Interviewer: What kind of surface does this binder cover? The target is a ligand-binding SRPBCC domain-containing protein from Aquirufa, and the sequence may be only one domain of it.
Target sequence: MPSFRVKTKIKAPILHIWSLFDQNLLARLSPPFPPIKINRFDGCRRGDLVQLEIKLGFTRLIWDSEITDDFESENKIYFIDEGRRIPLGITFWKHQHILEKIDSRETWIIDHINYSTRSKFLDILLYPLLWGMIIYRKPLYQSILSLP
Starting binder, a 77-residue minibinder: DDDDDDDDEKVKKLLKEFQKRVKKLMKKNKKNKKKYRLLKLLYATLKFVAALAKAGANISVEDVKDIFYTVIDYISK

Here is the predicted structure of the unmutated complex.
């Protein structure tokens, strides 16, 4: 099962960042292509549902996920989204969204993704696309969430 | 910091090194069509990462190492 972790250091306190984890942030993290429409976003708590519509011009793909867990403490906050209906031949999708306090001024955002498909070929074919989508978020996280 | 400029050059150098290593593995595995195809995908992945880095994506040395070793290990299983 392929997996990857992407860590981004943010110059802001953990609770400041957490207060901004909402639909607006999700929209601002979207790449210029493919266009992504947020059809549903309940929130980041266990039981919340999220539906994205990915527009490829010639077709539209639906990405359904559910928040299956969330946790909040002084030093660590996370929530986990898991795929319920995922396109591109993905048979399993788990995305851990993790905030880890470094100190009172800085926080790690960690995106830890596990996914699988039916074949090793498709697993590797999708890897750069999925990884690149997360890497694209790094400068956006920093510009949107950092305090002066 | 000093590390920011050095990190960009380190990333470019590492991507070139990993591309060379994948090319060598492709040559060694010409007879194994399945493994050769997977190595070709890894090579394409590294070129994609290099294009993202050139376009200004914030890619670290750790990111490059993680993608290379994760995929190479997966191909080897």
């Amino acid at each position: 099962m392929p997996s990857f972790r992407v860590k981004t250091k943010i110059k802001a306190p953990i609770l400041h960042i957490w207060s901004l984890f909402d639909q607006n942030l999700l929209a601002r993290l979207s790449p210029p292509f493919p266009p992504i429409k947020i059809n549903r976003f309940d929130g980041c708590r266990r039981g919340d549902l999220v539906q994205l519509e990915i527009k490829l011009g010639f077709t539209r793909l639906i990405w359904d996920s559910e928040i299956t867990d969330d946790f909040e403490s002084e030093n660590k906050i996370y929530f986990i989204d898991e795929g319920r209906r995922i396109p591109l031949g993905i048979t399993f999708w788990k995305h851990q969204h993790i905030l880890e306090k470094i100190d009172s001024r800085e926080t790690w955002i960690i995106d830890h993704i596990n996914y699988s498909t039916r074949s090793k070929f498709l697993d590797i074919l999708l890897y750069p696309l999925l990884w690149g989508m997360i890497i694209y978020r790094k400068p956006l996280y920093q510009s949107i969430l950092s305090l002066p | 910091d000093d590390d920011d400029d050095d990190d960009d050059e380190k990333v470019k150098k590492l991507l070139k090194e990993f591309q060379k290593r994948v090319k060598k593995l492709m040559k060694k595995n010409k007879k194994n069509k399945k493994k050769y195809r997977l190595l070709k995908l890894l090579y394409a992945t590294l070129k994609f990462v290099a294009a993202l880095a050139k376009a200004g994506a914030n890619i670290s040395v750790e990111d490059v190492k993680d993608i290379f070793y994760t995929v190479i290990d997966y191909i080897s299983k």

Designer: Mostly a greasy stretch of target helix, with F121, I124, L125, Y127, P128, W131 and I135 exposed. Lysines K120 and K138 add positive charge, and the strand residues R5, V6 and K7 lie alongside. The binder meets it with its second and third helices. Structures and rankings here are all computed; nobody has measured binding.

Interviewer: Start with L38->I. My colleague thinks this variant is predicted to bind more poorly than the starting design. Is that true?

Designer: L38, on the binder's second helix, touches the target's K120, F121 and I124. Your colleague is mistaken: predicted binding is plainly stronger, so I38 is carried forward. The binder shifts, and I38 now meets F121, I124 and L125. Both side chains are greasy and equal in size, so the gain probably comes from shape and the new placement, though the contacts don't prove it.

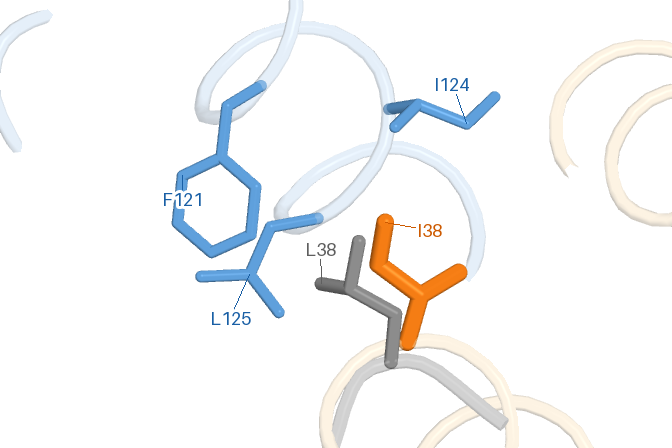
Close-up of L38->I, with the old side chain in gray, the new one in orange and the target's F121, I124 and L125 in blue. These views use one predicted model apiece and draw its polar contacts as dashes; the discussion ignores those that don't recur across predictions.

Interviewer: Next is T45->M. Does the variant retain, exceed or fall short of the predicted binding of the best design so far?

Designer: T45 sits further along the second helix, against the target's P128 and W131. The variant falls far short in the predictions, and the best design so far keeps T45. The model can't settle on a trustworthy placement, so there are no new contacts to read. Methionine is larger than threonine, and there may be no room for it.

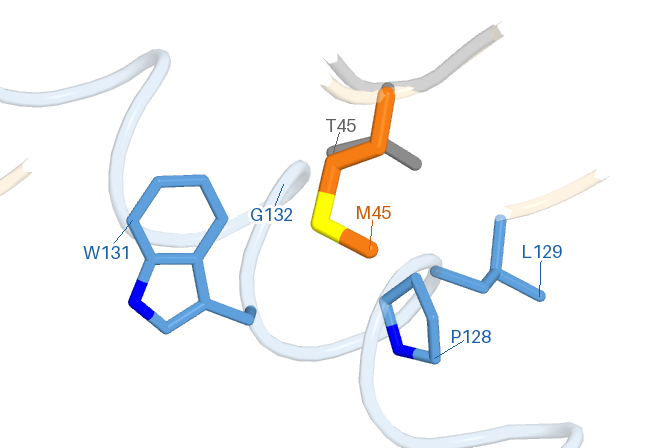
Close-up of T45->M, with the target's P128, L129, W131 and G132.

Interviewer: Then I38->F, at the position already changed. Does it weaken the predicted interaction?

Designer: I38 rests on the target's F121, I124 and L125. Yes, the predicted interaction weakens greatly, so I38 stays. Again the modelled placement is too uncertain to interpret. Phenylalanine is greasy too, so its flat, bulkier ring is the likelier problem.

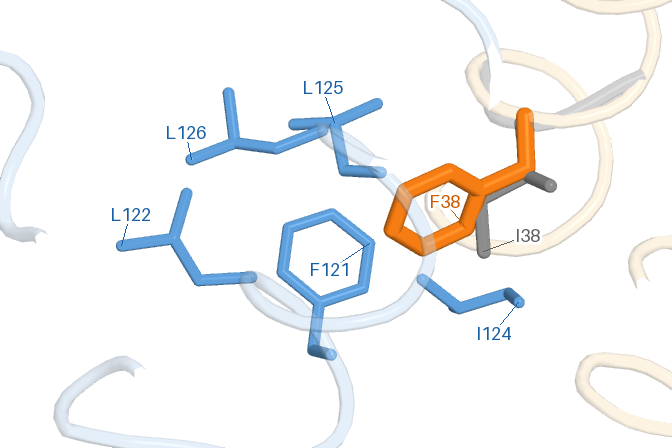
Close-up of I38->F, with the target's F121, L122, I124, L125 and L126.

Interviewer: Before I put D66->W on the order sheet, tell me: is it predicted to hurt binding?

Designer: D66, on the third helix, only grazes the target's F4, R5, Y127 and W131. Yes, predicted binding suffers badly, and D66 stays. No reliable placement emerges for the tryptophan. It swaps a small charged group for a large aromatic one, and that bulk may not fit at this edge.

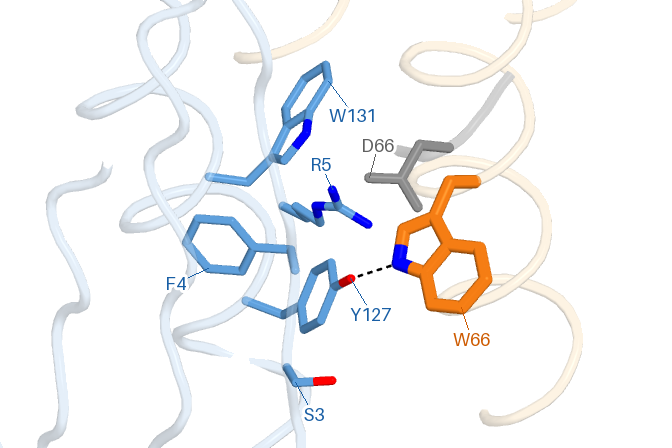
Close-up of D66->W, with the target's S3, F4, R5, Y127 and W131.

Interviewer: Say whether T70->I hurts or helps the predicted binding.

Designer: T70 is on the third helix, against the target's Y127. It hurts: the predicted loss is plain, though not among the largest, and T70 is kept. I70 still touches Y127, so the contacts don't explain the drop. Added grease alone evidently isn't rewarded here.

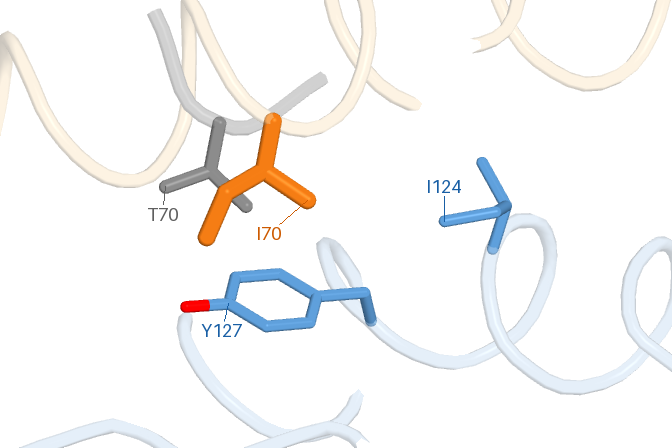
Close-up of T70->I, with the target's I124 and Y127.

Interviewer: Evaluate the effect of I67->R on the predicted affinity.

Designer: I67, also on the third helix, sits on the target's Y127, P128 and W131. Predicted affinity decreases plainly, and I67 remains. R67 reaches the same three residues, but the binder shifts, and K34, I38 and L41 each lose a contact while F48, D63 and F68 each gain one. A likely reason is that a charged side chain suits this greasy patch poorly.

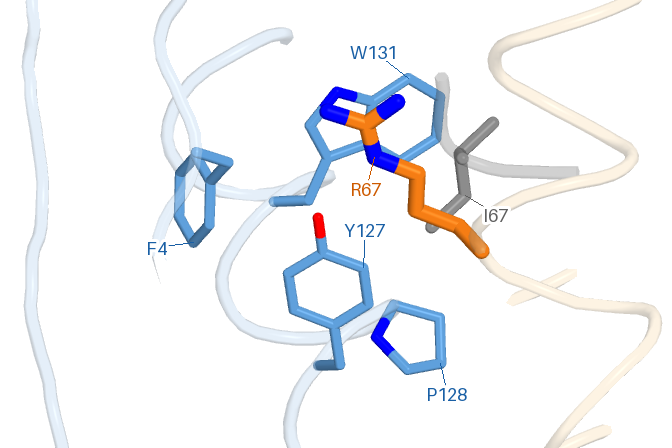
Close-up of I67->R, with the target's F4, Y127, P128 and W131.

Interviewer: My colleague expects the D63->E variant to bind more poorly than the best design so far. Do the predictions agree?

Designer: D63, near the start of the third helix, touches the target's I135 and forms a salt bridge with K138. They disagree: predicted binding is far stronger, and E63 joins I38 in the best design so far. E63 keeps the salt bridge, touches V6 and adds a hydrogen bond from its side chain to the backbone of K7. Elsewhere V71 gains I124 and L52 loses Y136. Glutamate carries the same charge on a longer side chain, which probably lets it serve both partners.

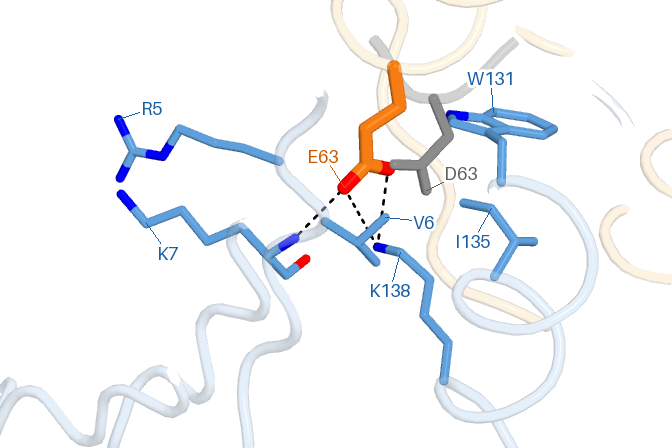
Close-up of D63->E, with the target's R5, V6, K7, W131, I135 and K138.

Interviewer: Determine whether L52->F retains, exceeds or falls short of the predicted binding.

Designer: L52, toward the end of the second helix, packs against the target's I135. The variant falls far short in the predictions, so L52 stays. The model offers no placement worth reading. Both residues are greasy, which points to the larger aromatic ring as the likely trouble.

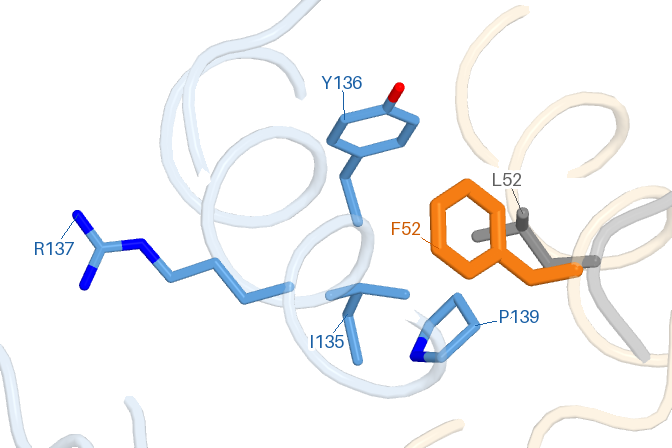
Close-up of L52->F, with the target's I135, Y136, R137 and P139.

Interviewer: Does L42->R weaken the predicted interaction?

Designer: L42 is on the second helix and makes only slight contact with the target's P128. Yes, it is predicted to weaken the interaction greatly, and L42 is kept. The variant's placement is too uncertain to describe. With so little target contact to lose, the leucine may matter more for packing inside the binder, where a charge would be unwelcome.

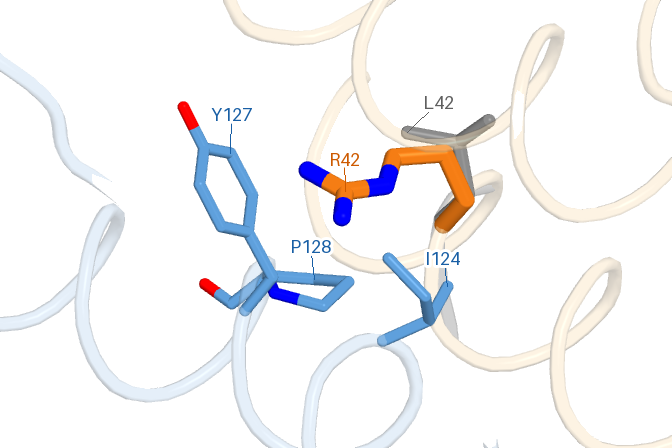
Close-up of L42->R, with the target's I124, Y127 and P128.

Interviewer: And L41->F, before it goes on the order sheet: is it expected to hurt binding?

Designer: L41, next door, packs on the target's L125 and P128. No, it is essentially neutral in the predictions, and the best design so far keeps L41. F41 holds on to L125 but loses P128. Both side chains are greasy, which probably helps the swap pass.

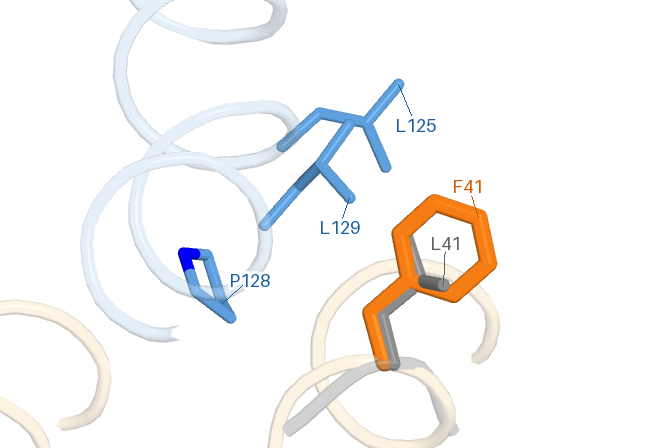
Close-up of L41->F, with the target's L125, P128 and L129.

Interviewer: Say whether T45->R is predicted to hurt or help.

Designer: T45 still lies against the target's P128 and W131. It hurts, with a large predicted loss, and T45 stays. No dependable placement appears. Methionine and arginine differ in charge but both are much larger than threonine, so size is the simplest shared explanation.

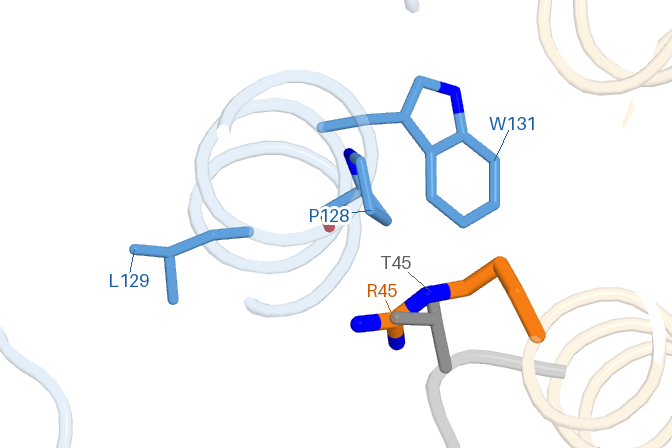
Close-up of T45->R, with the target's P128, L129 and W131.

Interviewer: Evaluate the effect of I67->L on the predicted affinity.

Designer: I67 touches the target's Y127, P128 and W131. Predicted affinity increases greatly, and L67 joins I38 and E63 in the best design so far. L67 meets the same three residues, while the backbone of E63 gains a hydrogen bond to W131. Leucine keeps the patch greasy, and its different shape may seat the helix better, but that is a guess.

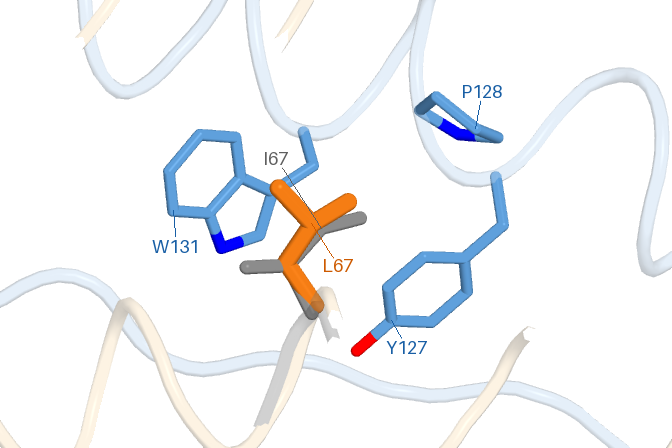
Close-up of I67->L, with the target's Y127, P128 and W131.

Interviewer: My colleague predicts poorer binding for D7->Q. Your opinion?

Designer: D7 is in the acidic stretch that opens the first helix, with no steady target contact. I disagree: predicted binding is comparable, and D7 stays. Q7 has no steady contact either, so losing the charge probably has little to act on.

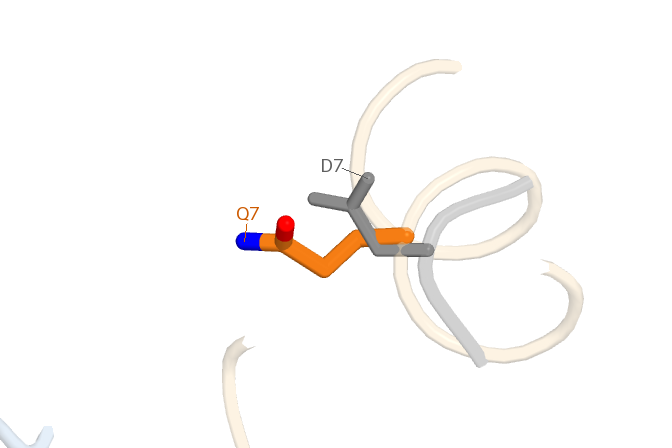
Close-up of D7->Q, with no target residue close enough to be drawn.

Interviewer: Does D8->R retain, exceed or fall short of the predicted binding?

Designer: D8 is its neighbor, also without steady target contact. The variant retains the predicted binding, and D8 is kept. R8 finds no steady contact. Even a reversed charge seems to matter little this far from the target.

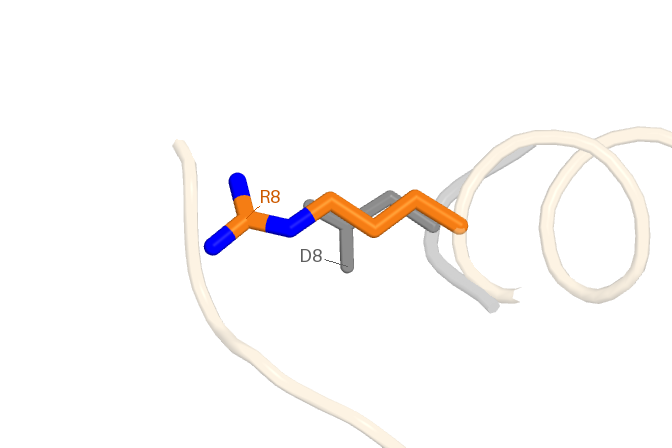
Close-up of D8->R, with no target residue close enough to be drawn.

Interviewer: Does A55->G weaken the predicted interaction?

Designer: A55 lies near the end of the second helix and has no steady target contact. No, the predicted interaction is essentially unaffected, and A55 stays. G55 touches nothing steadily either. Glycine can loosen a helix, but no such cost shows here.

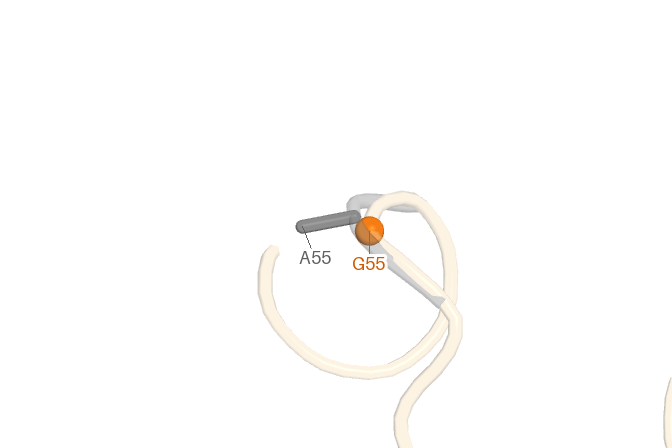
Close-up of A55->G, with no target residue close enough to be drawn.

Interviewer: Before L42->S goes on the order sheet, is it predicted to hurt binding?

Designer: L42 just brushes the target's P128. Yes, predicted binding suffers greatly, and L42 is kept. S42 just brushes I124 instead, and V71 loses its contacts with I124 and P128. Serine is small and arginine large, but both are polar, so this position probably needs a greasy side chain.

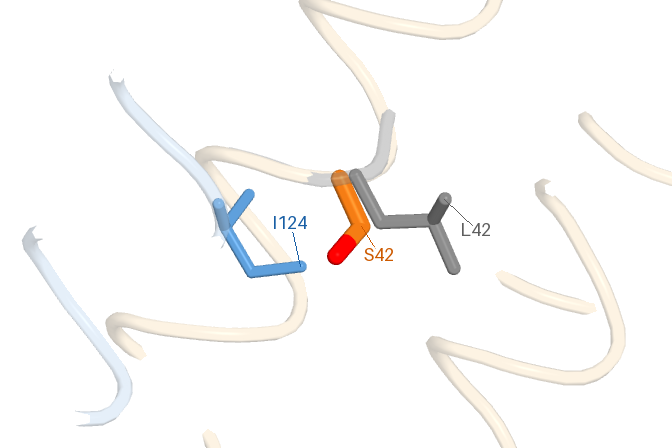
Close-up of L42->S, with the target's I124.

Interviewer: So which design stands as the overall best?

Designer: The one carrying L38->I+D63->E+I67->L. It is predicted to bind far more strongly than the starting design, and its modelled interface is confident.
Final binder: DDDDDDDDEKVKKLLKEFQKRVKKLMKKNKKNKKKYRILKLLYATLKFVAALAKAGANISVEEVKDLFYTVIDYISK

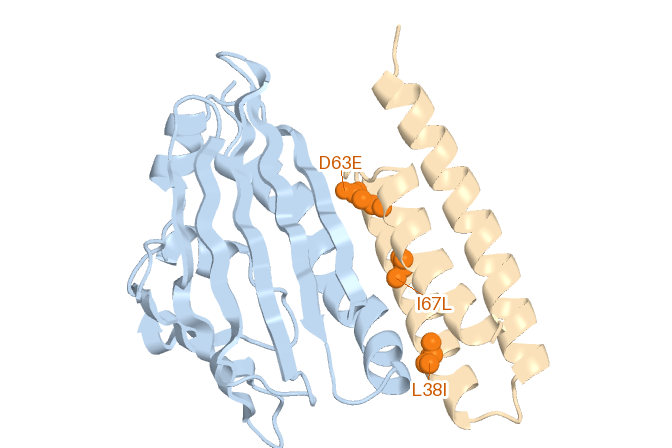
The whole final complex, with the target in pale blue, the binder in pale orange and the side chains that differ from the start as orange spheres.

Interviewer: What does this target want from a binder?

Designer: The predictions favor a greasy face of well-fitted side chains. On the second helix, that means isoleucine at 38 against F121, I124 and L125, and leucine at 52 against I135 and Y136; phenylalanine is strongly disfavored at both. Position 41 is more forgiving, since leucine and phenylalanine rank alike. Position 45 should stay small beside P128 and W131, and 42 should stay greasy despite its slight contact.

On the third helix, leucine is favored at 67 over isoleucine, and arginine is worse than either. Threonine beats isoleucine at 70, for reasons the contacts don't show. Glutamate at 63 is the key charged residue, pairing with K138 and reaching the backbone of K7. Avoid tryptophan at 66. Changes at 7, 8 and 55, away from the target, make little predicted difference when tried singly. Whether any of this holds in a real binding experiment remains unknown.